How can an antibody grip a patch of protein where long, flexible, positively charged side chains lie among exposed backbone and a few greasy residues? Charged groups are comfortable in water, and a partner that covers them has to make up for the water they lose. That was the problem posed by this site on a Bacillaceae acyl-CoA thioester hydrolase, or thioesterase-3.

The target sequence was: MITYTEVEVKEEDIDEVGHVNNSVFVTYLEKGRGHWYREAGLSFADMAEQNLGTVVVRLDISFQKEARLGEQLRIKTKPVKIGRKSFTFEQTIMNEKEEGILEGTVVNVMFDKEARKSTAIAKEIIQCFP

The starting antibody Fv was: VH: QVQLVQSGAEVKKPGSSVKVSCKASGGSISNYTVHWVRQAPGQGLEWMGEIDLIRDRIDYNQRFKGRVTITADESTSTAYMELSSLRSEDTAVYYCARNGYTSSPFEIAIWGQGTLVTVSS VL: DIVMTQTPLSLSVTPGQPASISCRSSQSLSEGGANTDLHWYLQKPGQSPQLLIYEASNRASGVPDRFSGSGSGTDFTLKISRVEAEDVGVYYCMQALAYPLTFGQGTKLEIK

The predicted pose of the binder on its target:
Amino acid sequence: MITYTEVEVKEEDIDEVGHVNNSVFVTYLEKGRGHWYREAGLSFADMAEQNLGTVVVRLDISFQKEARLGEQLRIKTKPVKIGRKSFTFEQTIMNEKEEGILEGTVVNVMFDKEARKSTAIAKEIIQCFP
Amino acid sequence: QVQLVQSGAEVKKPGSSVKVSCKASGGSISNYTVHWVRQAPGQGLEWMGEIDLIRDRIDYNQRFKGRVTITADESTSTAYMELSSLRSEDTAVYYCARNGYTSSPFEIAIWGQGTLVTVSS
Amino acid sequence: DIVMTQTPLSLSVTPGQPASISCRSSQSLSEGGANTDLHWYLQKPGQSPQLLIYEASNRASGVPDRFSGSGSGTDFTLKISRVEAEDVGVYYCMQALAYPLTFGQGTKLEIK
């Protein structure tokens, strides 16, 4: 299952140079994954009710182009690898001209909030990986 | 005090199939993962696959090239492993094993007694 | 596949003396979490394997405190502080982090 998440660059997202800060792009990626989990039927709120969460354990990002105030960005979230306790997304951010802003690989681990340990991946996530 | 009780020893010819059963006594399989592990004579342990009955997930060791099928019947608390296209090198003791507790599962904690499968021509 | 390498493959120990078994994984077993998916088993002669140590360093229920596990990342150790006759058998490490689950080759412990 692939999702596309729309984000508009806002004034609070801009650094002193007039560009989106690199740390803000990481927040956009998280919004993309949040959208993906909702479409899978396991929102962050649903996870919390089950004492589950996700932990990002690896984040490999290439920043390709700047983004400026008012740009409409599209975050693509693609499931690419599922392990026993870990699962991986490929995420890209593109502008309205379909130019690549960012490419990244995000490795997540399923987390049991009560036991505070990694755990087996939730069924809803498993069912949405190829 | 859960016990895993396996079916008895079997003698099979090459090219046939075997289905080993594993019944949970004094407990359940419904909220657990059941593993299958084999041990050839004088050799080490080899993981064959698992069935996670909470997440409805079955995973196999690809070394068996799709010859393994793992199933379960929750109404009888019994797991099964079927190995097809048997070869002489499939002669081994076949173990089922279950993880510990659901809230803090200890991987492959409770073992069955083992089932000897002999493949000879 | 994650390869688990045990050393030594055979160990002969005088009763009352310590023993140490090493297990090395081809990949780190620590994935940013608090737990390590490395477990130790003992298979006594003629018996099914039994869990000794889970998550690298935790003794399973009923396991004597002369058994201890340590290590992280790729290097793990099982120690027996004072070997007893009942400790005879084959010791296996096993990783449960990734499919397929894999065991070490085993270390046979004998009494001299």
């Amino acid at each position: 299952m692939i999702t596309y998440t729309e984000v508009e660059v806002k004034e609070e997202d801009i650094d002193e140079v007039g560009h989106v800060n690199n740390s803000v792009f990481v927040t956009y990626l998280e919004k993309g994954r949040g959208h993906w989990y909702r479409e899978a039927g396991l929102s962050f709120a649903d996870m919390a009710e089950q004492n589950l969460g996700t932990v990002v354990v690896r984040l490999d990002i290439s920043f390709q182009k700047e983004a400026r105030l008012g740009e409409q960005l599209r975050i693509k979230t693609k499931p690419v690898k599922i392990g026993r306790k870990s699962f991986t997304f490929e995420q890209t951010i593109m502008n309205e001209k379909e130019e690549g802003i960012l490419e990244g690989t995000v490795v997540n681990v399923m987390f049991d909030k009560e036991a505070r340990k990694s755990t087996a991946i939730a069924k809803e996530i498993i069912q949405c990986f190829p | 005090q859960v016990q895993l009780v396996q079916s008895g020893a079997e003698v099979k010819k090459p090219g046939s199939s075997v289905k080993v059963s594993c019944k949970a006594s004094g407990g359940s399989i419904s909220n657990y993962t059941v593993h299958w592990v084999r041990q050839a004579p004088g050799q080490g342990l080899e993981w064959m696959g698992e069935i996670d009955l909470i997440r409805d997930r079955i995973d196999y060791n690809q070394r068996f090239k799709g010859r393994v099928t793992i199933t379960a019947d929750e109404s009888t608390s019994t797991a099964y492993m079927e190995l097809s296209s048997l070869r002489s090198e499939d002669t081994a003791v076949y173990y089922c094993a279950r993880n510990g507790y659901t809230s803090s599962p200890f991987e492959i904690a409770i073992w069955g007694q083992g089932t000897l499968v002999t493949v000879s021509s | 596949d994650i390869v688990m390498t045990q050393t030594p493959l055979s160990l002969s120990v005088t009763p009352g003396q310590p023993a140490s078994i090493s297990c090395r994984s081809s990949q780190s077993l620590s994935e940013g979490g608090a737990n390590t998916d490395l477990h130790w088993y003992l298979q006594k002669p003629g018996q099914s394997p039994q869990l000794l140590i889970y998550e690298a360093s935790n003794r399973a229920s009923g396991v004597p405190d002369r058994f201890s596990g340590s290590g992280s990342g790729t290097d793990f150790t099982l120690k027996i502080s004072r070997v007893e006759a009942e400790d005879v058998g084959v010791y296996y490490c096993m990783q449960a982090l990734a499919y397929p689950l894999t065991f070490g080759q085993g270390t046979k412990l004998e009494i001299k």

Nothing was measured in a laboratory: every structure and every outcome came from a predictive model. Residues were numbered sequentially along each chain, and those called heavy or light belong to the antibody.

At the start, heavy Glu50 and Glu107 formed salt bridges with the target's Arg84, while light Tyr99 and Leu101 rested against it. Light Asp37, light Glu55 and heavy Asp56 paired with target Lys85, Lys117 and Lys123, respectively. Each mutant was built on the best design so far, the baseline, and compared with it.

The first mutant changed heavy Pro105 to Trp and heavy Phe106 to Asp, and by the model it was more likely to bind. Neither of the old CDR-H3 residues had kept steady contact with the target. Now the broad indole lay against target Arg84, Lys85, Thr119 and Ala120, and the aspartate formed a salt bridge with Lys85. Either could have helped, and both entered the baseline.

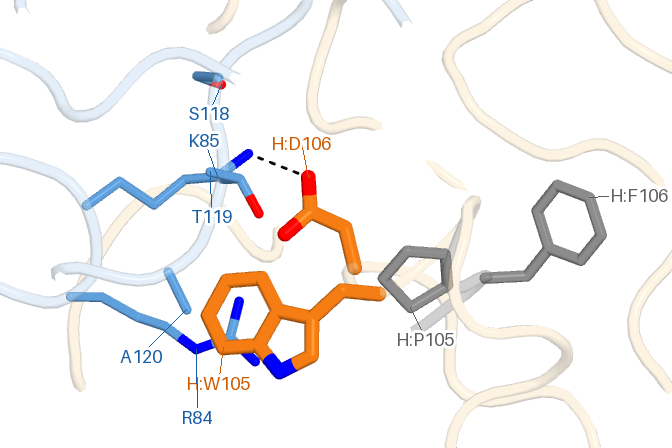
Heavy Pro105 to Trp and Phe106 to Asp near target Arg84, Lys85, Thr119 and Ala120, with old side chains gray, new ones orange and the target blue. The close-ups each come from a single predicted structure, whose polar contacts are dashed; the text goes by what most predictions agree on, which may be fewer bonds.

Next came heavy Asp106 to Lys with light Tyr99 to Trp, a pair the model found far less likely to bind. It could not place the antibody reliably, so the new contacts were unknown. Plausibly the lysine repelled target Lys85, or the larger ring fitted poorly where tyrosine had met target Gly83 and Arg84. The baseline stood.

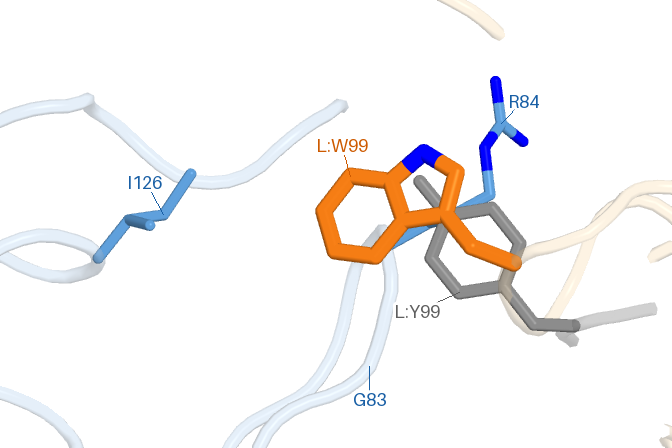
Light Tyr99 to Trp beside target Gly83, Arg84 and Ile126.

Changing light Ala96 to Thr, alone in CDR-L3, made predicted binding more likely. Both residues hydrogen bonded to target Arg84 through their own backbone, so the contacts did not explain the gain. The threonine was carried forward.

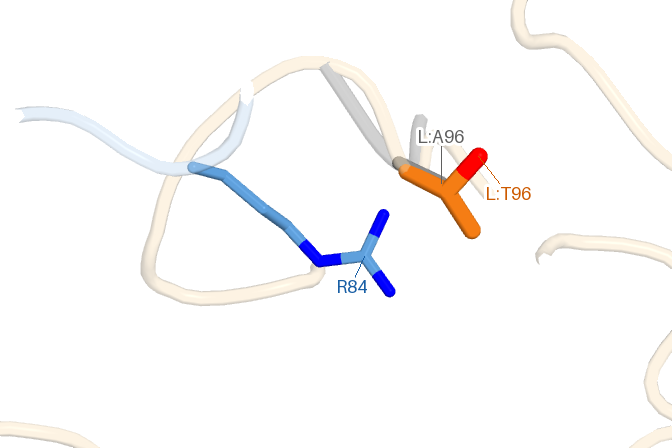
Light Ala96 to Thr next to target Arg84.

With heavy Ser104 to Arg and light Ala34 to Arg, the modelled chance of binding stayed about the same. The serine had only grazed target Lys117, whereas its replacement made salt bridges with target Asp112 and Glu114. Light residue 34, in CDR-L1, kept its backbone hydrogen bond to target Arg116. Perhaps the new ion pairs only repaid the cost of leaving water. Neither mutation was kept.

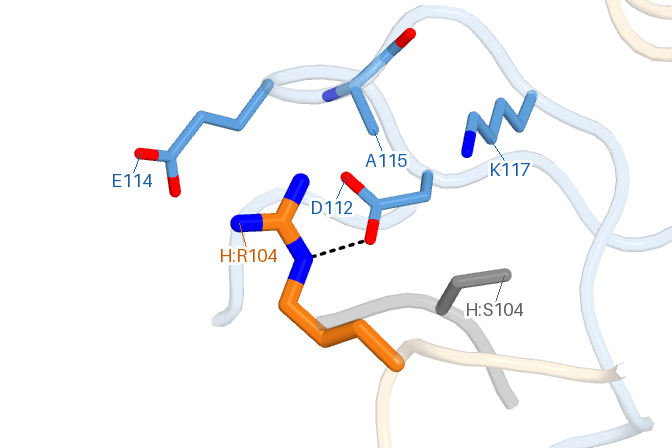
Heavy Ser104 to Arg with target Asp112, Glu114, Ala115 and Lys117.

Heavy His35 to Glu, together with light Ala34 to Leu, gave an antibody more likely to bind in the prediction. In CDR-H1, the histidine had hardly reached target Arg84, but the glutamate formed a salt bridge with it. The leucine exchanged the backbone bond to target Arg116 for hydrophobic contact with Val109 and Phe111 on a target strand. Their contributions could not be separated, and both joined the baseline.

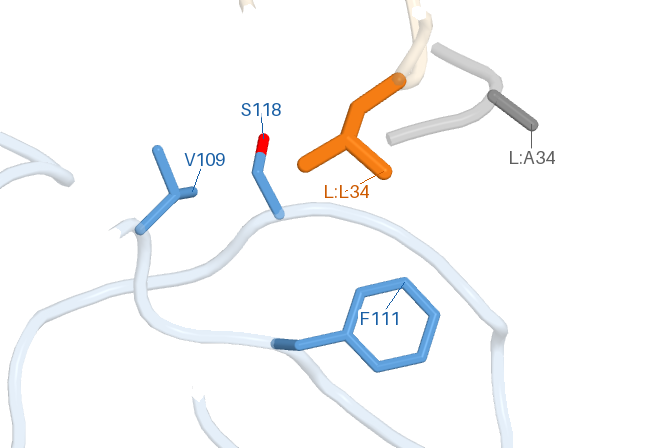
Light Ala34 to Leu near target Val109, Phe111 and Ser118, with the old binder laid onto the new pose.

When heavy Trp105 went back to Pro, the model judged binding less likely. Tryptophan had spanned the target loops carrying Arg84 and Thr119, while proline merely brushed Thr119, and heavy Arg55 also lost contact with target Lys123. This lone mutation showed that the tryptophan mattered in its own right, probably through the surface it covered, and it stayed.

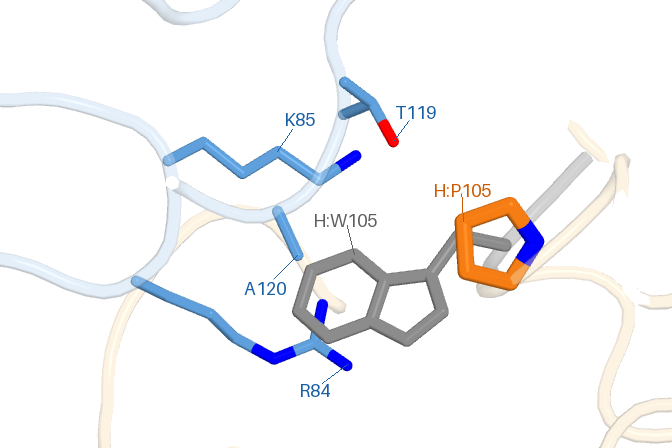
Heavy Trp105 to Pro among target Arg84, Lys85, Thr119 and Ala120.

Heavy Trp105 to Pro was then paired with light Asn35 to Ser, and this mutant was also predicted less likely to bind than the baseline. Proline again made only glancing contact. The serine still touched target Lys117 and hydrogen bonded to Ser118, but lacked asparagine's bond to the Ser118 backbone. Light Leu34 gained contact with target Val55 and Ser118. The proline could have explained the decline, leaving the serine's effect uncertain, and both were dropped.

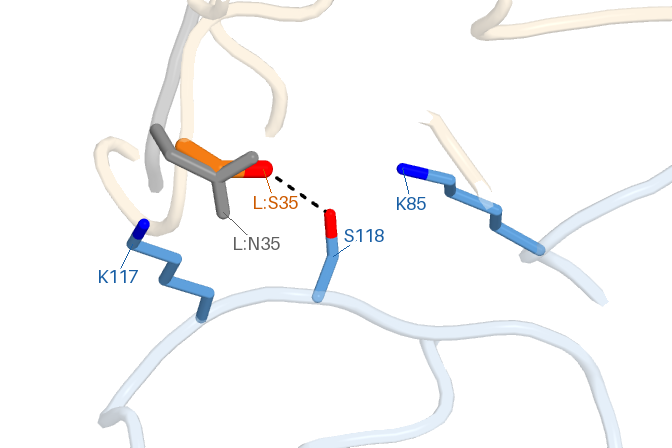
Light Asn35 to Ser beside target Lys85, Lys117 and Ser118.

The following mutant, heavy Arg57 to Ala with light Leu34 to Ile, was far less likely to bind according to the model. Shortening the CDR-H2 arginine removed its hydrogen bond to the backbone of target Gly83 and its contact with Ile126. Isoleucine kept target Val109 and Phe111 and added Val55, Lys117 and Ser118, though heavy Asp56 and light Glu31 lost packing elsewhere. The arginine's loss seemed the likelier cause, but it was not tested alone. The baseline held.

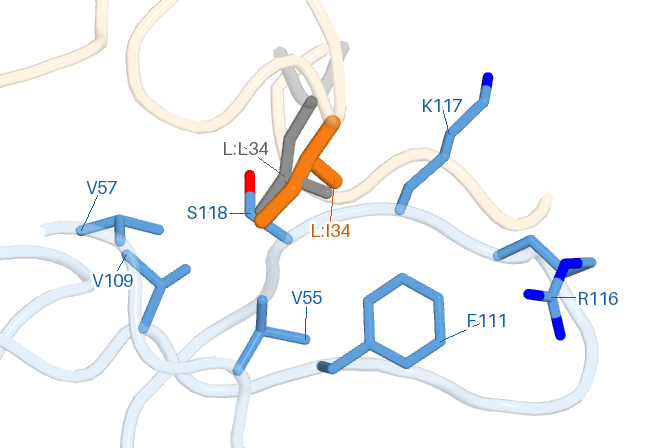
Light Leu34 to Ile with target Val55, Val109, Phe111, Lys117 and Ser118.

Light Thr96 to Ala and light Tyr99 to Ala together made computed binding much less likely. The backbone bond from light residue 96 survived, but a methyl group could not replace the ring that had covered target Gly83 and Arg84. Heavy Asp106 also lost a salt bridge it had by then formed with Arg84. Since this rejected mutant undid an earlier gain too, the tyrosine could not take all the blame.

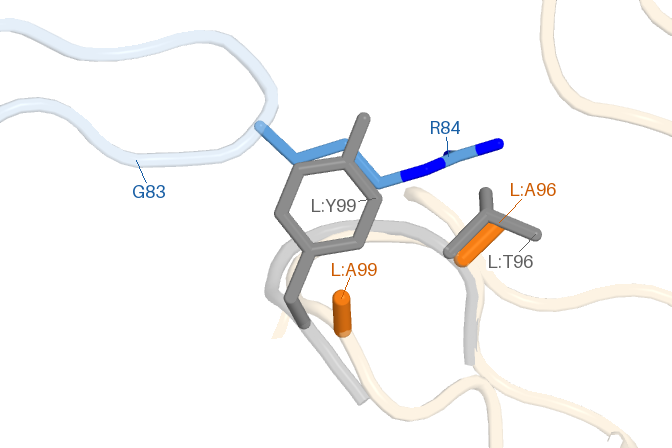
Light Thr96 to Ala and Tyr99 to Ala near target Gly83 and Arg84.

For heavy Ser103 to Asn with light Leu34 to Asp, the model saw essentially no change in the likelihood of binding. The serine had skimmed target Asp112 and Ala115, and the asparagine made a backbone hydrogen bond to target Lys117. The aspartate left the hydrophobic patch to lie against target Arg116, bonding backbone to backbone. Leucine's packing therefore looked replaceable, at least in this company, though the baseline retained it.

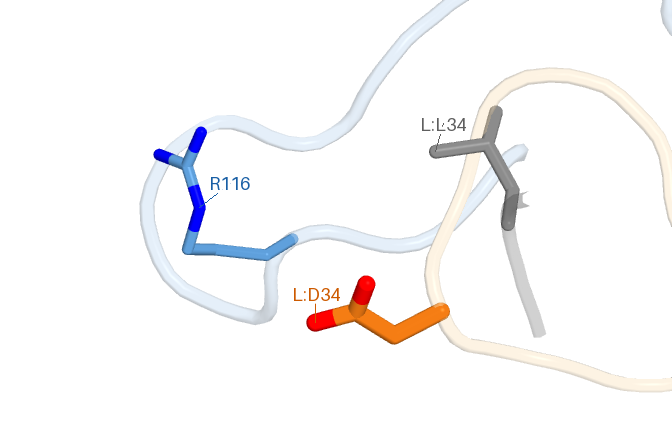
Light Leu34 to Asp beside target Arg116, with the old binder laid onto the new pose.

Then heavy Trp105 to Tyr was combined with light Thr96 to Glu, and predicted binding became far less likely. The glutamate added a salt bridge to target Arg84, but heavy Asp106 lost its own, suggesting that the acids competed for one partner. Tyrosine, although aromatic, held none of tryptophan's contacts steadily, and heavy Arg57 came away from target Ile126. Neither mutation was retained.

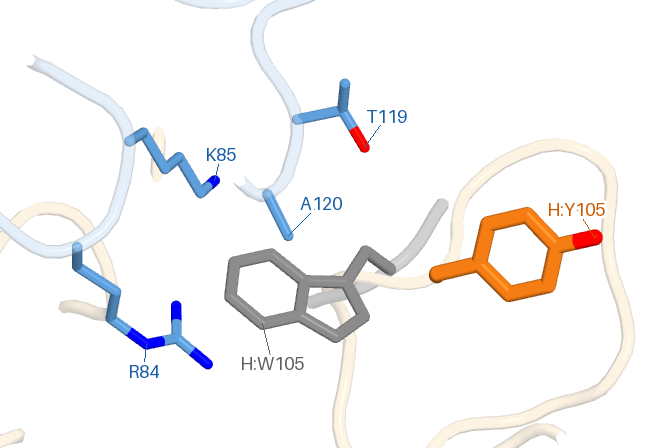
Heavy Trp105 to Tyr among target Arg84, Lys85, Thr119 and Ala120.

A mutant carrying light Leu97 to Glu and light Tyr99 to Asp came out of the model much less likely to bind. The leucine had sat at the fringe of target Arg84 and Lys85, and the tyrosine against Gly83 and Arg84. No trustworthy arrangement emerged for their replacements, which were discarded. Extra negative charge was apparently no substitute for shape.

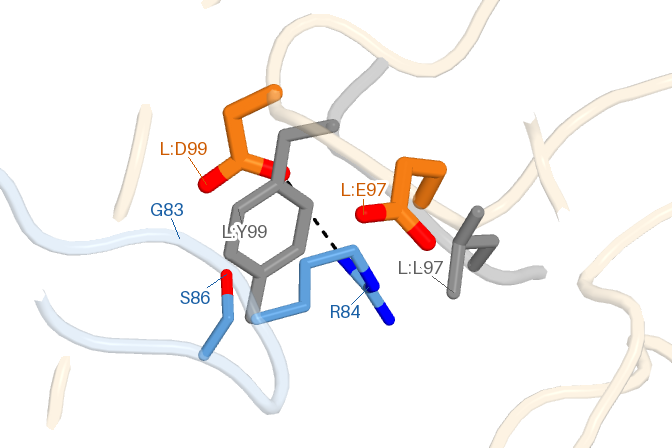
Light Leu97 to Glu and Tyr99 to Asp near target Gly83, Arg84 and Ser86.

Light Asp37 to Lys with light Leu101 to Trp left the antibody far less likely to bind, by the model. Its placement was again too uncertain to read. Judging from the old contacts, lysine may have repelled target Lys85, the aspartate's former partner, and tryptophan may have crowded the space leucine filled beside target Arg84. The baseline was unchanged.

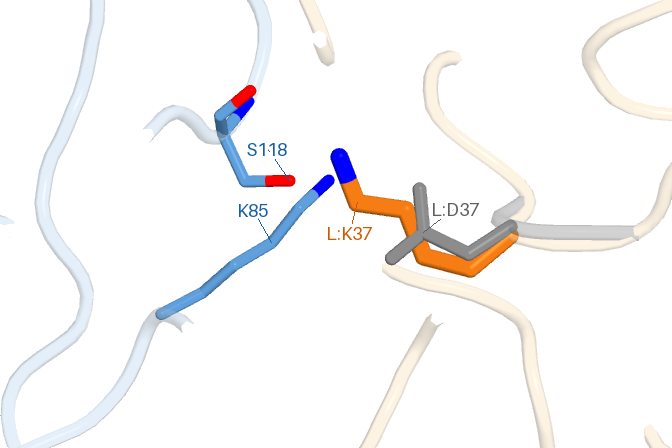
Light Asp37 to Lys near target Lys85 and Ser118, with the mutant laid onto the earlier design's pose.

After heavy Arg55 to Trp and heavy Trp105 to Met, the model rated binding less likely. The new tryptophan extended arginine's contact with target Ala120 and Lys123 to Ile121 and Ala122, but neighbouring heavy Asp56 lost its salt bridge and packing with Lys123. Methionine kept the old indole's partners except target Arg84. New hydrogen bonds from heavy Arg57 and Ser104 evidently did not compensate, and the pair was set aside.

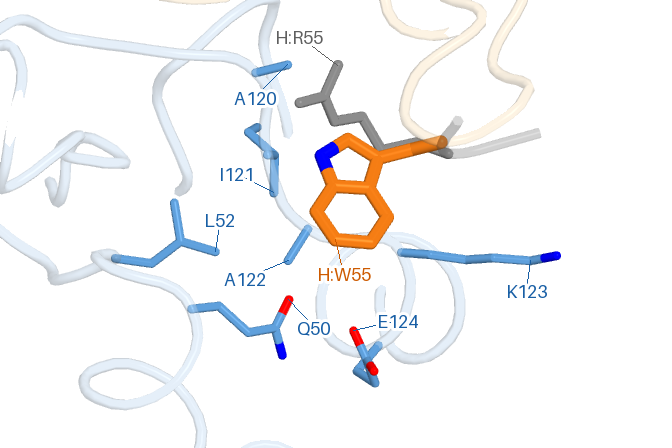
Heavy Arg55 to Trp along target Ala120, Ile121, Ala122 and Lys123.

Heavy Asp106 to Phe, made with light Asn35 to Asp, was predicted to be far less likely to bind. Phenylalanine touched target Lys85 but could not replace the salt bridges to Arg84 and Lys85. The light chain's new aspartate paired with Lys85 while giving up the bond to the target's Ser118 backbone. Among other shifts, heavy Trp105 lost contact with Lys85. The net charge was unchanged, so where the acid sat probably mattered.

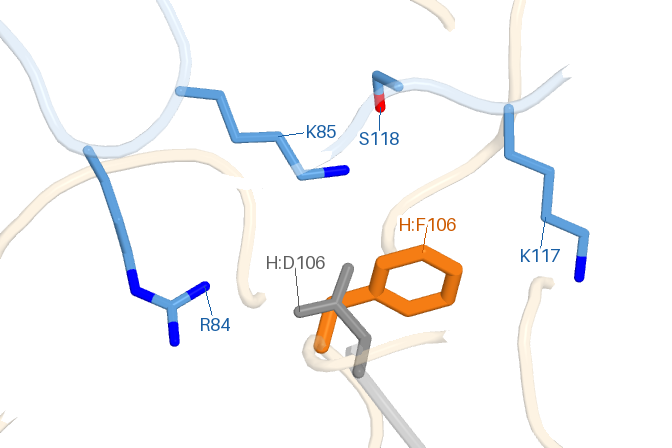
Heavy Asp106 to Phe with target Arg84, Lys85, Lys117 and Ser118.

The best design overall was thus the fifth mutant, carrying heavy Glu35, Trp105 and Asp106 with light Leu34 and Thr96. The model placed it confidently and found it far more likely to bind than the start.

Its sequence was: VH: QVQLVQSGAEVKKPGSSVKVSCKASGGSISNYTVEWVRQAPGQGLEWMGEIDLIRDRIDYNQRFKGRVTITADESTSTAYMELSSLRSEDTAVYYCARNGYTSSWDEIAIWGQGTLVTVSS VL: DIVMTQTPLSLSVTPGQPASISCRSSQSLSEGGLNTDLHWYLQKPGQSPQLLIYEASNRASGVPDRFSGSGSGTDFTLKISRVEAEDVGVYYCMQTLAYPLTFGQGTKLEIK

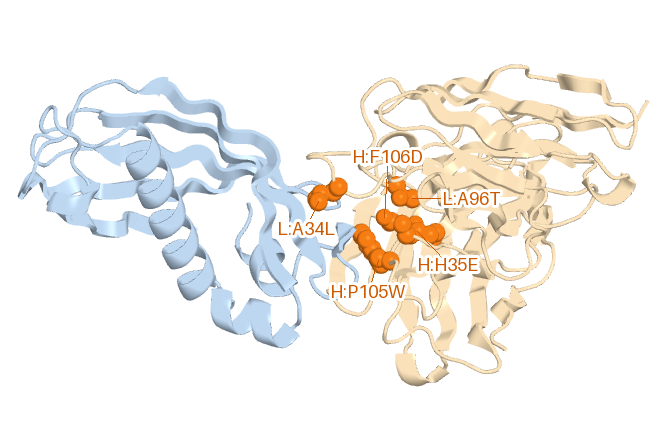
The whole final complex, with the target pale blue, the binder pale orange and side chains that differ from the start as orange spheres.

What, then, did this target want? The predictions favored well placed acids: heavy Glu35, Glu50 and Asp106 around target Arg84, heavy Asp106 and light Asp37 at Lys85, light Glu55 at Lys117 and heavy Asp56 at Lys123. They favored packing around target Arg84 from heavy Trp105, light Tyr99 and light Leu101, with hydrogen bonds to the target backbone from heavy Arg57 and light Asn35. Only heavy Trp105 and light Thr96 had support from isolated mutations, while light position 34 appeared to tolerate varied chemistry. The changes to avoid, on the mostly paired evidence, were reversing or removing those acids, replacing the well seated rings, trimming heavy Arg57 and adding acids to CDR-L3 simply because the target nearby was positive.